Mutating a helical minibinder against a MaoC-like protein

The target is a MaoC-like domain-containing protein from Gammaproteobacteria, possibly a single domain of it: MHYLEDLTDGLEFNLGSFIMSKEAILDFAEKYDPQAFHLDEEVAEEMFGGLIASGWHTSSLCHRLVVDNFLTQTACMASPGVDQLKFIKPAFVNDKLTGTLTVISTRQFESKPDRGIAKLQVELLNASREKVLSYIGGVIVSCKPANG

The starting binder is a 94-residue minibinder: GEEETVESLKERVDNAYEDMKFVFRAIMIKADASGGDGENADEIFKIKMQKAAADKAYEAYKNSPNPSEEELLKLIDILKSALDTFLDFFFNIQ

Predicted complex (target, then binder):
């Protein structure tokens, strides 16, 4: 269990990876982002050099990595949103995307010192280690209980 | 105890203000999602009033060339009170 005190500035977490399957891309896009370059391989080939996932799809899978490999292992009390969500590069069919989470800073609340805020940089990287997606998340995290 | 420096107090003020703004934003998002109607309306109004008062006090501090230790401690109390109220409300609204 990670408490606020355990999240030191610059600490980096490997969130693991996922592979962007064609079937998943088409299924998500049909439901949530039915643009031609997410559904039609010929159009996508002309525009981007191949079929690409919706940025909202990649962000959802990124969040799943954050949940599985960080949030469930952290004394998280609340996660009210994200800032500066950027879709930087396309995610192509069969890309392996790797998530990283870096602690930017933490601070105990002045008025309630049993908790504070952790500011987190989250990124997805492709196999060439280029950024595909990034955002900054703030989470409210408990401090370690007095008895340990 | 040991006395804080003016620079340490300025850092506490700036940090408390940033934290208060973060929690206020979280309150407004959560209140909008729940419709904002009914029994929370009076408390949200009070939250907004307290935020505005804190903003005004912080602006006065930022415009002051040499704030005294007493002035900084007073501002910390204002921001700490607001932050405490906002955290209590945020964790208790539906």
């Amino acid at each position: 269990m990670h408490y606020l005190e355990d999240l030191t500035d610059g600490l980096e977490f490997n969130l693991g990876s996922f592979i962007m399957s064609k079937e998943a891309i088409l299924d998500f896009a049909e439901k949530y982002d039915p643009q031609a370059f997410h559904l039609d391989e010929e159009v996508a080939e002309e525009m981007f050099g191949g079929l690409i996932a919706s940025g909202w799809h990649t962000s959802s899978l990124c969040h799943r990595l954050v949940v599985d490999n960080f949030l469930t292992q952290t004394a998280c009390m609340a996660s009210p949103g994200v800032d500066q969500l950027k879709f930087i590069k396309p995610a192509f069919v069969n890309d392996k995307l790797t998530g990283t989470l870096t602690v930017i800073s933490t601070r105990q609340f002045e008025s309630k010192p049993d908790r504070g805020i952790a500011k987190l940089q989250v990124e997805l990287l492709n196999a060439s280690r280029e950024k595909v997606l990034s955002y900054i998340g703030g989470v409210i995290v408990s401090c370690k209980p007095a008895n340990g | 105890g040991e006395e804080e420096t003016v620079e340490s107090l300025k850092e506490r003020v700036d940090n408390a203000y940033e934290d208060m703004k973060f929690v206020f934003r979280a309150i407004m998002i959560k209140a909008d999602a729940s419709g904002g109607d009914g029994e929370n309306a009076d408390e949200i109004f009070k939250i907004k009033m307290q935020k505005a008062a804190a903003d005004k006090a912080y602006e006065a501090y930022k415009n002051s060339p040499n704030p005294s230790e007493e002035e900084l401690l007073k501002l910390i109390d204002i921001l700490k009170s607001a932050l405490d109220t906002f955290l209590d409300f945020f964790f208790n609204i539906q």

The site combines strand and loop. The target's strands contribute R107, Q108, R115, I117 and G138 to I140, while its loops supply M77 to P80, D83 and the stretch from F109 to K112. The binder meets this mix of charged and nonpolar groups with its first and third helices. All structures and outcomes here come from computation, and none has been checked by experiment.

Round 1. The binder takes two mutations, I to L at position 44 in helix 2 and P to K at position 67 in a loop. Neither original residue has a lasting contact with the target. The pair is predicted to be tolerated, ranking about level with the start, which stays the running best. L44 and K67 also lie clear of the target, probably explaining why so little changes.

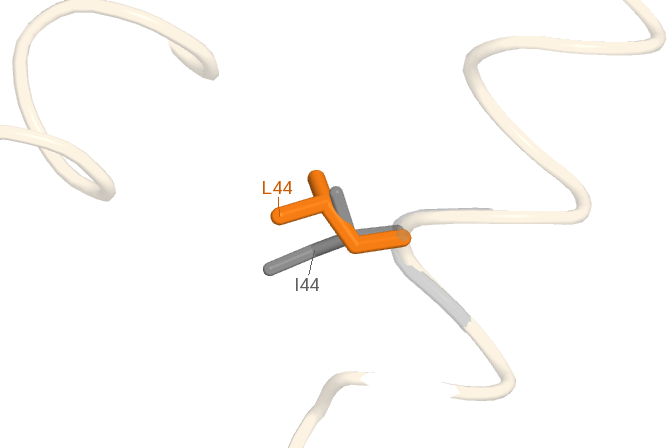
The binder's I to L mutation at position 44, with no target residue near enough to draw; close-ups show old side chains in gray, new ones in orange and target residues in blue. Only one of the repeated predictions is pictured each time, with dashes for its possible hydrogen bonds; the text goes by what most predictions agree on, which may be fewer bonds.

Round 2. Helix 1 changes from N to Q at position 15 and from D to Q at position 19. N15 hydrogen-bonds to and lies against the target's R107, while D19 forms a salt bridge with that arginine and touches the target's F109. The variant is predicted to bind far worse, and no reliable pose emerges. Both side chains grow longer and a negative charge disappears, so a poorer fit around R107 is plausible, though the two effects cannot be separated.

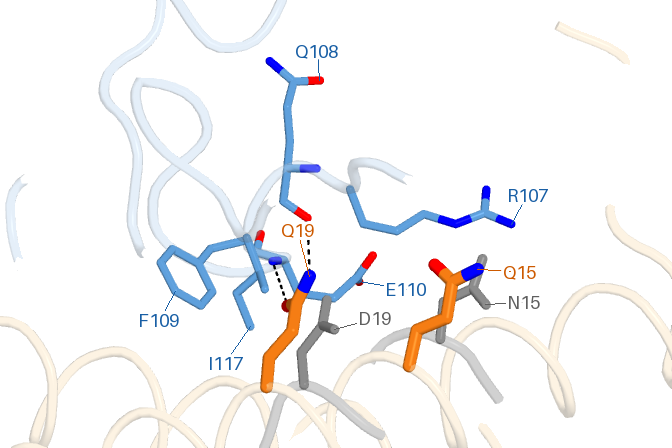
N to Q at binder position 15 and D to Q at position 19, near target R107, F109 and E110.

Round 3. The mutations are N to Y at position 15, a partner of target R107, and F to Q at position 91, where the ring on helix 3 rests against target M77 and I140. This design ranks lower. Y15 still leans on R107 but loses the hydrogen bond, and Q91 trades its nonpolar contacts for a hydrogen bond to target R115. The binder's I29 also reaches target P80. The gains apparently fail to cover the losses, but either mutation could be responsible.

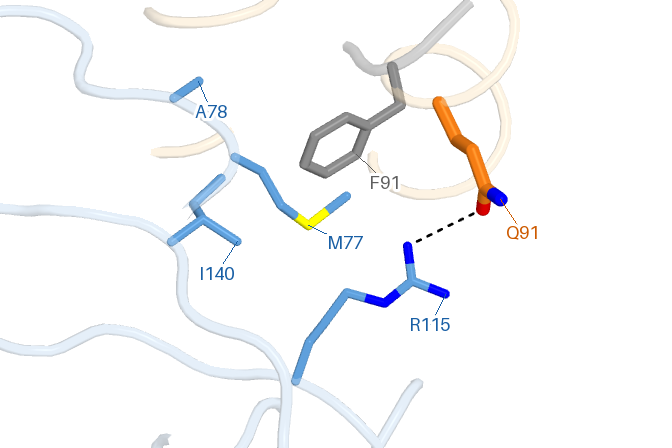
F to Q at binder position 91, with target M77, R115 and I140.

Round 4. Helix 3 takes D to S at position 84 and L to D at position 87. D84 sits against the target's S111, with a backbone hydrogen bond to it, and pairs with the target's K112. L87 covers target F109 and K112. The combination is predicted to be severely damaging, leaving the binder's placement uncertain. Burying a carboxylate against F109 would be costly, and serine cannot keep the salt bridge, so both mutations are suspects.

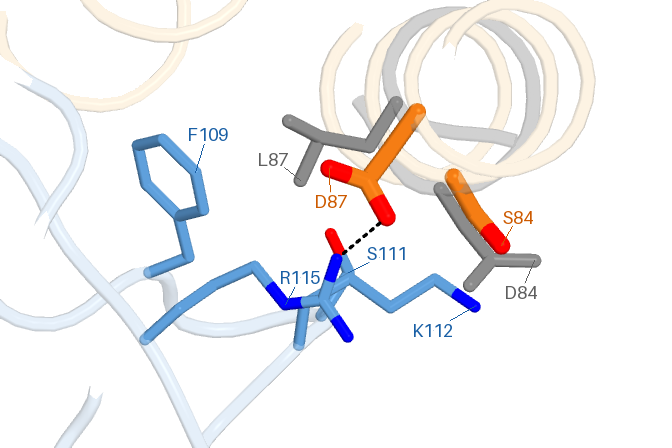
D to S at binder position 84 and L to D at position 87, beside target F109, S111 and K112.

Round 5. A single mutation, F to L at position 91, replaces the ring that touches target M77 and I140. Predicted binding is worse. L91 keeps M77 and meets the target's R115 but no longer reaches I140, while binder I29 picks up target P80. Leucine probably fills this patch less well than phenylalanine and offers the nearby arginine nothing polar in return.

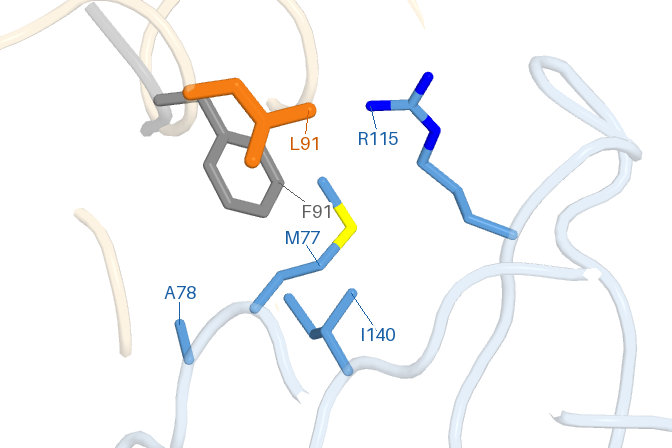
F to L at binder position 91, among target M77, A78, R115 and I140.

Round 6. The binder changes from R to N at position 25, which has a salt bridge with target D83, and from L to I at position 83, which lies on target F109 and S111. The result ranks lower, and the model cannot settle on a pose. Asparagine removes the charge pair and isoleucine moves a branch closer to the helix backbone, but which matters is unresolved.

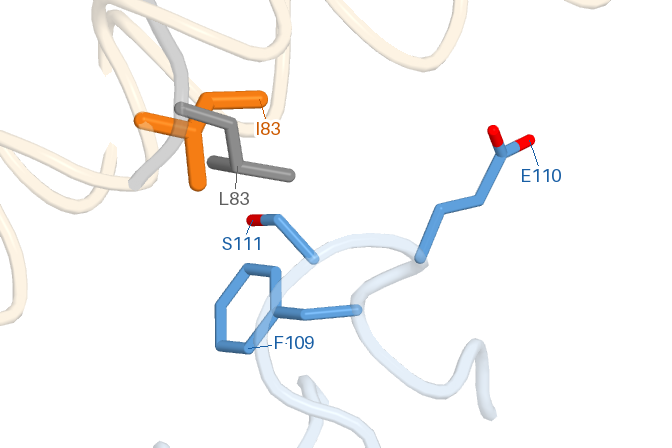
L to I at binder position 83, next to target F109, E110 and S111.

Round 7. Next come D to R at position 19 and D to S at position 84, whose aspartates pair with the target's R107 and K112 respectively. The variant is predicted to bind far worse and has no trustworthy pose. Both salt bridges become impossible, and R19 would put a positive charge beside R107, a likely source of repulsion.

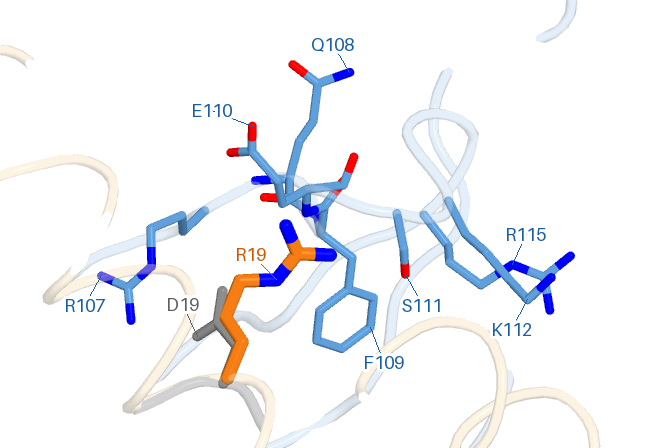
D to R at binder position 19, with the variant laid onto the earlier pose and target R107, F109 and K112 among the residues drawn.

Round 8. Helix 1 takes A to V at position 26, where the methyl group touches the target's P80. The ranking hardly moves, so the start remains the running best. V26 contacts target A78 as well as P80. Elsewhere, binder F22 gains target V139, and binder R25 and I29 gain target P80, while binder K80 loses target S111 and binder F91 loses target I140. There seems to be room for valine, with gains and losses roughly cancelling.

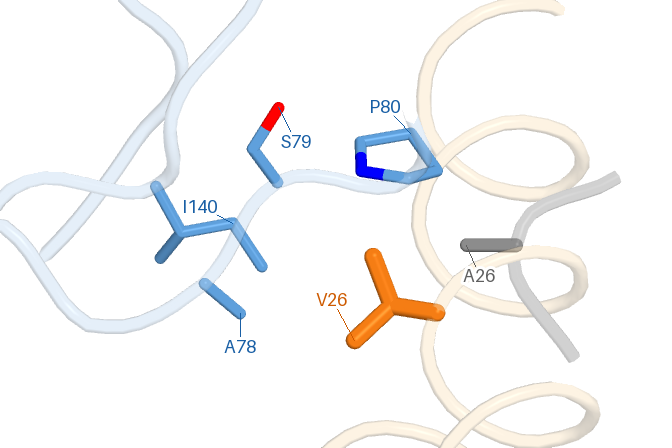
A to V at binder position 26, near target A78, S79 and P80.

Round 9. The only mutation is D to N at position 19, the residue that pairs with target R107 and touches F109. It is predicted to be highly damaging, with no dependable binding mode. Asparagine is almost the same shape as aspartate but neutral, which suggests that the charge is essential here.

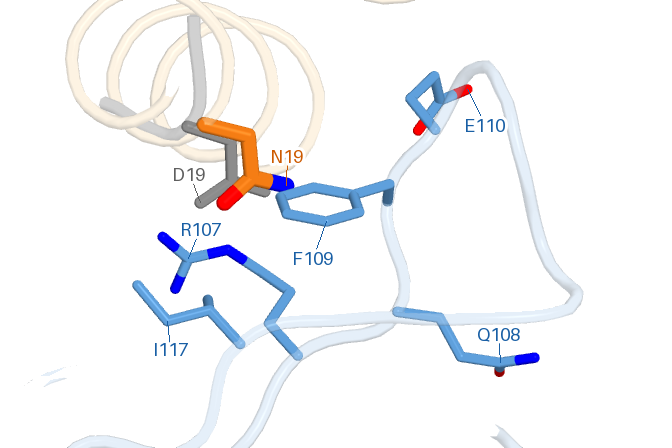
D to N at binder position 19, with the variant laid onto the earlier pose beside target R107 and F109.

Round 10. The same partner of target R107 and F109 now changes from D to E at position 19. This variant ranks far lower, and its pose too is uncertain. Glutamate keeps the charge but adds a methylene. Taken with the asparagine result, this implies that the position needs both a carboxylate and the short reach of aspartate.

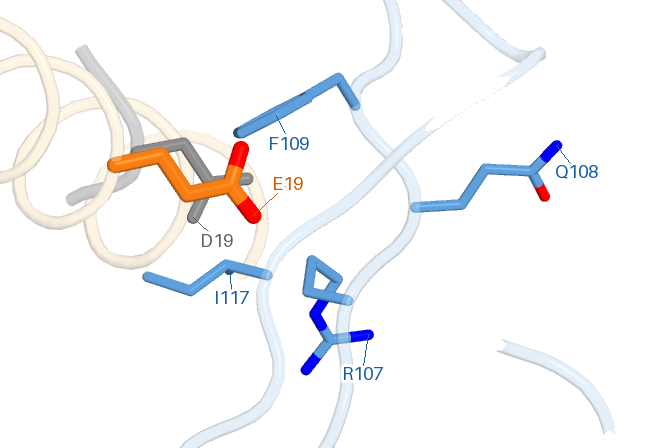
D to E at binder position 19, by target R107, F109 and I117.

Round 11. Helix 3 receives D to I at position 88, which forms a salt bridge with target K112, and F to L at position 91, which contacts target M77 and I140. Predicted binding is far worse, and the model finds no convincing arrangement. The leucine alone costs less in round 5, so the further drop probably reflects taking an acidic partner away from K112.

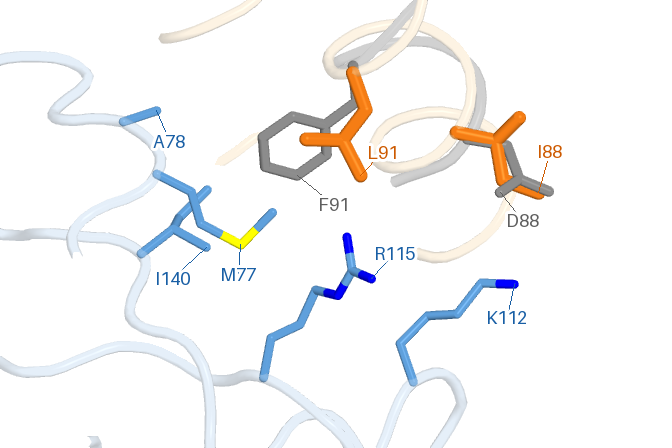
D to I at binder position 88 and F to L at position 91, with target M77, K112, R115 and I140.

Round 12. The mutations are D to A at position 19 and F to M at position 22. D19 pairs with target R107, and F22 nestles among target P80, I117, G138 and I140. The design ranks far lower and cannot be placed with confidence. Losing D19 could account for that by itself, so we learn little about methionine at 22.

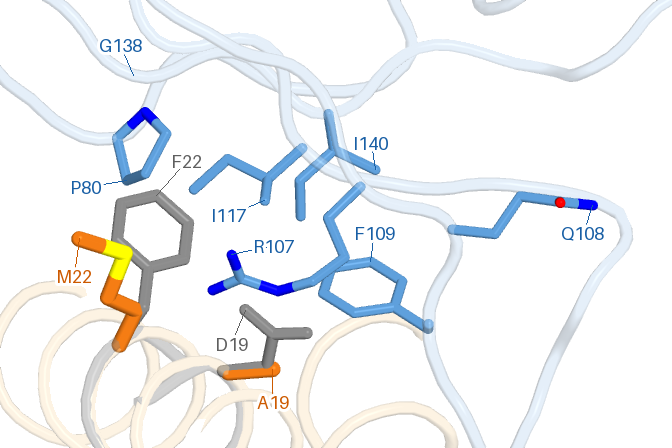
D to A at binder position 19 and F to M at position 22, laid onto the earlier pose with target P80, R107, I117 and I140.

Round 13. Helix 1 changes from A to V at position 16, where alanine only grazes the target's E110. The variant is predicted to bind better and becomes the running best. V16 now rests against E110. Its extra methyl groups probably close a small gap along the glutamate's aliphatic stem, a reminder that charged residues offer packing surface too.

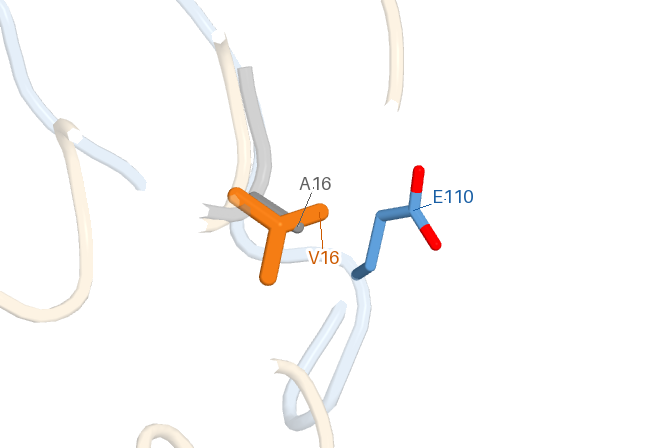
A to V at binder position 16, beside target E110.

Round 14. With V16 in place, the binder takes F to Y at position 22 and V to T at position 23. F22 occupies the target patch around P80, I117 and I140, and V23 touches target F109. The pair is predicted to be very damaging, and no pose is well supported. Each mutation brings a hydroxyl to a largely nonpolar contact, where it may be buried without a partner, though neither is tested alone.

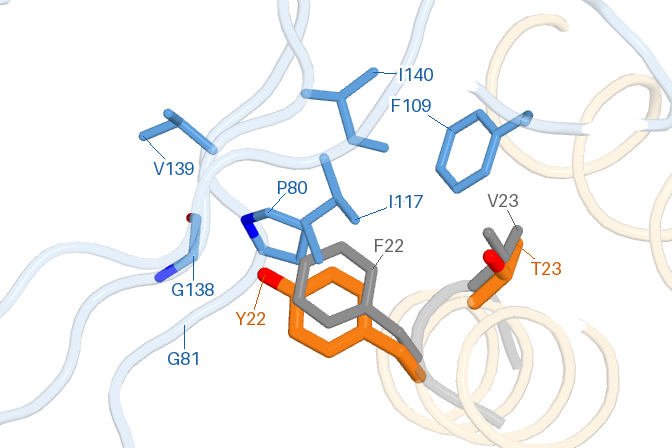
F to Y at binder position 22 and V to T at position 23, with target P80, F109, I117 and I140.

Round 15. Helix 3 takes L to E at position 83 and F to D at position 91. The leucine lies against target F109 and S111, and the phenylalanine against target M77 and I140. This design is predicted to bind far better and replaces the running best. E83 keeps the F109 contact and hydrogen-bonds to the target backbone at E110 and S111, as well as to the S111 side chain. D91 forms a salt bridge with target R115. On helix 1, R25 swaps its salt bridge with target D83 for contact with target P80, A26 eases off that proline, and N15 loses a backbone hydrogen bond to target R107. The glutamate seems to anchor the loop, while the aspartate offers R115 a charge that glutamine and leucine lack. Their individual shares are unknown.

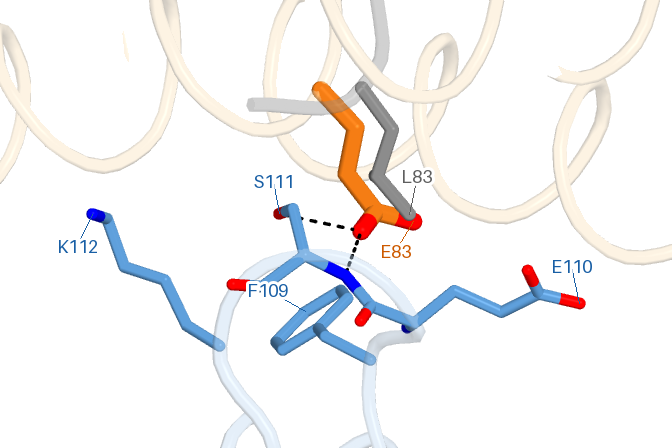
L to E at binder position 83, against the target loop from F109 to K112.

Round 16. Helix 1 receives R to Q at position 12, which pairs with target E110, and E to S at position 18, which only brushes target R107. The variant ranks far lower. The pose shifts, with Q12 making no lasting contact and the binder's N15, S18 and D19 engaging target K119. N15 leaves R107 and V16 leaves E110. The R12 salt bridge may help hold the helix in register, but the serine could also drive the move.

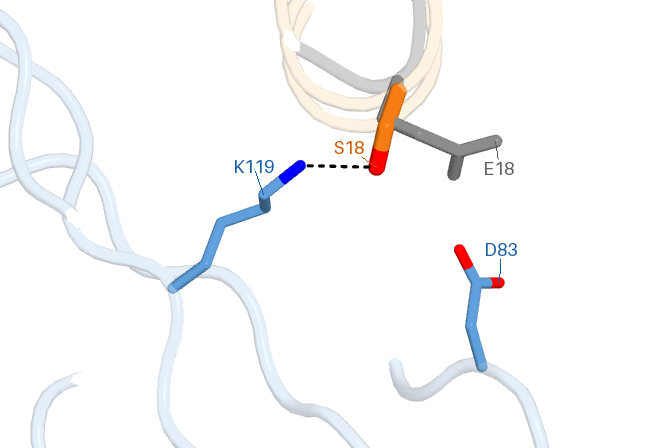
E to S at binder position 18, with the old binder laid onto the new pose near target D83 and K119.

Round 17. The mutations are A to V at position 26, now only just reaching target A78 and P80, and K to V at position 80, which lies along target E110 and S111. Together they are predicted to be advantageous, and the variant becomes the running best. V26 sits against target P80, the binder's V80 keeps both of the lysine's contacts, and N15 regains its backbone hydrogen bond to target R107. Compact side chains may seat both helices more snugly. Valine at 26 makes little difference in round 8, but that is a different background, so the credit cannot go to V80 alone.

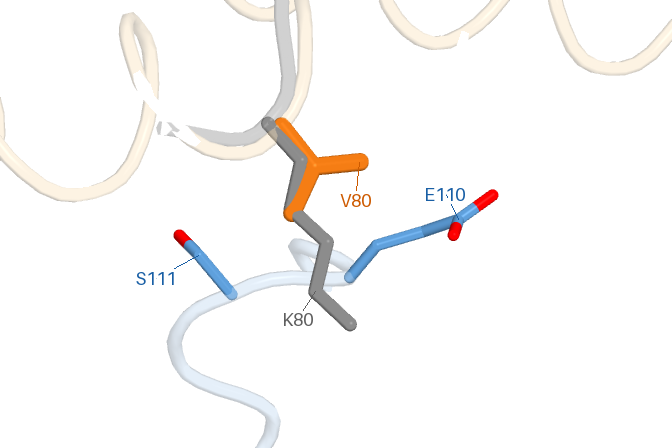
K to V at binder position 80, next to target E110 and S111.

Round 18. The binder takes R to M at position 25, which touches target P80, and D to F at position 84, which contacts target S111 and pairs with K112. The design ranks about the same, leaving the running best unchanged. M25 stays on the proline. F84 keeps the backbone hydrogen bond and lies against S111 and K112, while binder D91 gains a salt bridge to K112. Binder R12 and E83 also settle against target E110 and S111 respectively. Added packing and a substitute acid probably make up for the lost charge pair.

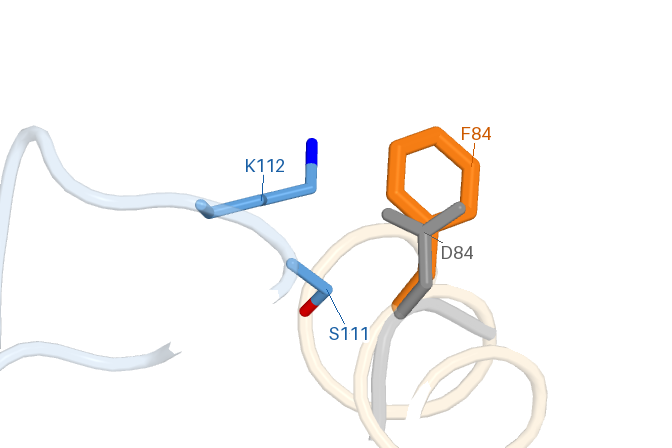
D to F at binder position 84, with target S111 and K112.

The best design overall comes from round 17 and carries V16, V26, V80, E83 and D91. It ranks far higher than the start and has a confidently predicted interface: GEEETVESLKERVDNVYEDMKFVFRVIMIKADASGGDGENADEIFKIKMQKAAADKAYEAYKNSPNPSEEELLKLIDILVSAEDTFLDFFDNIQ

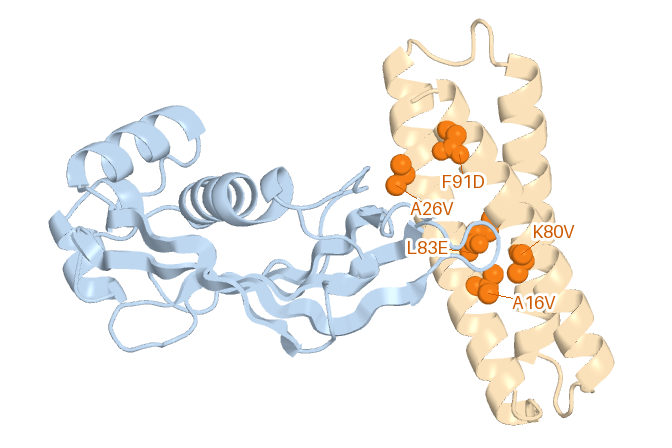
The final complex, with the target in pale blue, the binder in pale orange and the side chains that differ from the start as orange spheres.

The predictions favor a binder that surrounds a nonpolar center with precisely placed acids. The clearest requirement is aspartate at binder position 19, facing target R107, where even asparagine and glutamate are strongly disfavored. In the center, binder F22 covers target P80, I117 and G138 to I140, while binder V23 and L87 flank target F109. These positions are changed only in pairs, but the results argue for keeping them hydrophobic and avoiding hydroxyls or charges there.

On helix 3, the predictions favor E83 for the target's E110 and S111 loop together with D91 for target R115, and an acid at 88 for target K112. Position 84 can accept phenylalanine in a design where other acids serve that lysine. Around the edges, valine is favored at 16, as is the pair of valines at 26 and 80, and R12 and N15 appear worth keeping for target E110 and R107. Above all, avoid leaving the target's basic side chains without well-positioned acidic partners.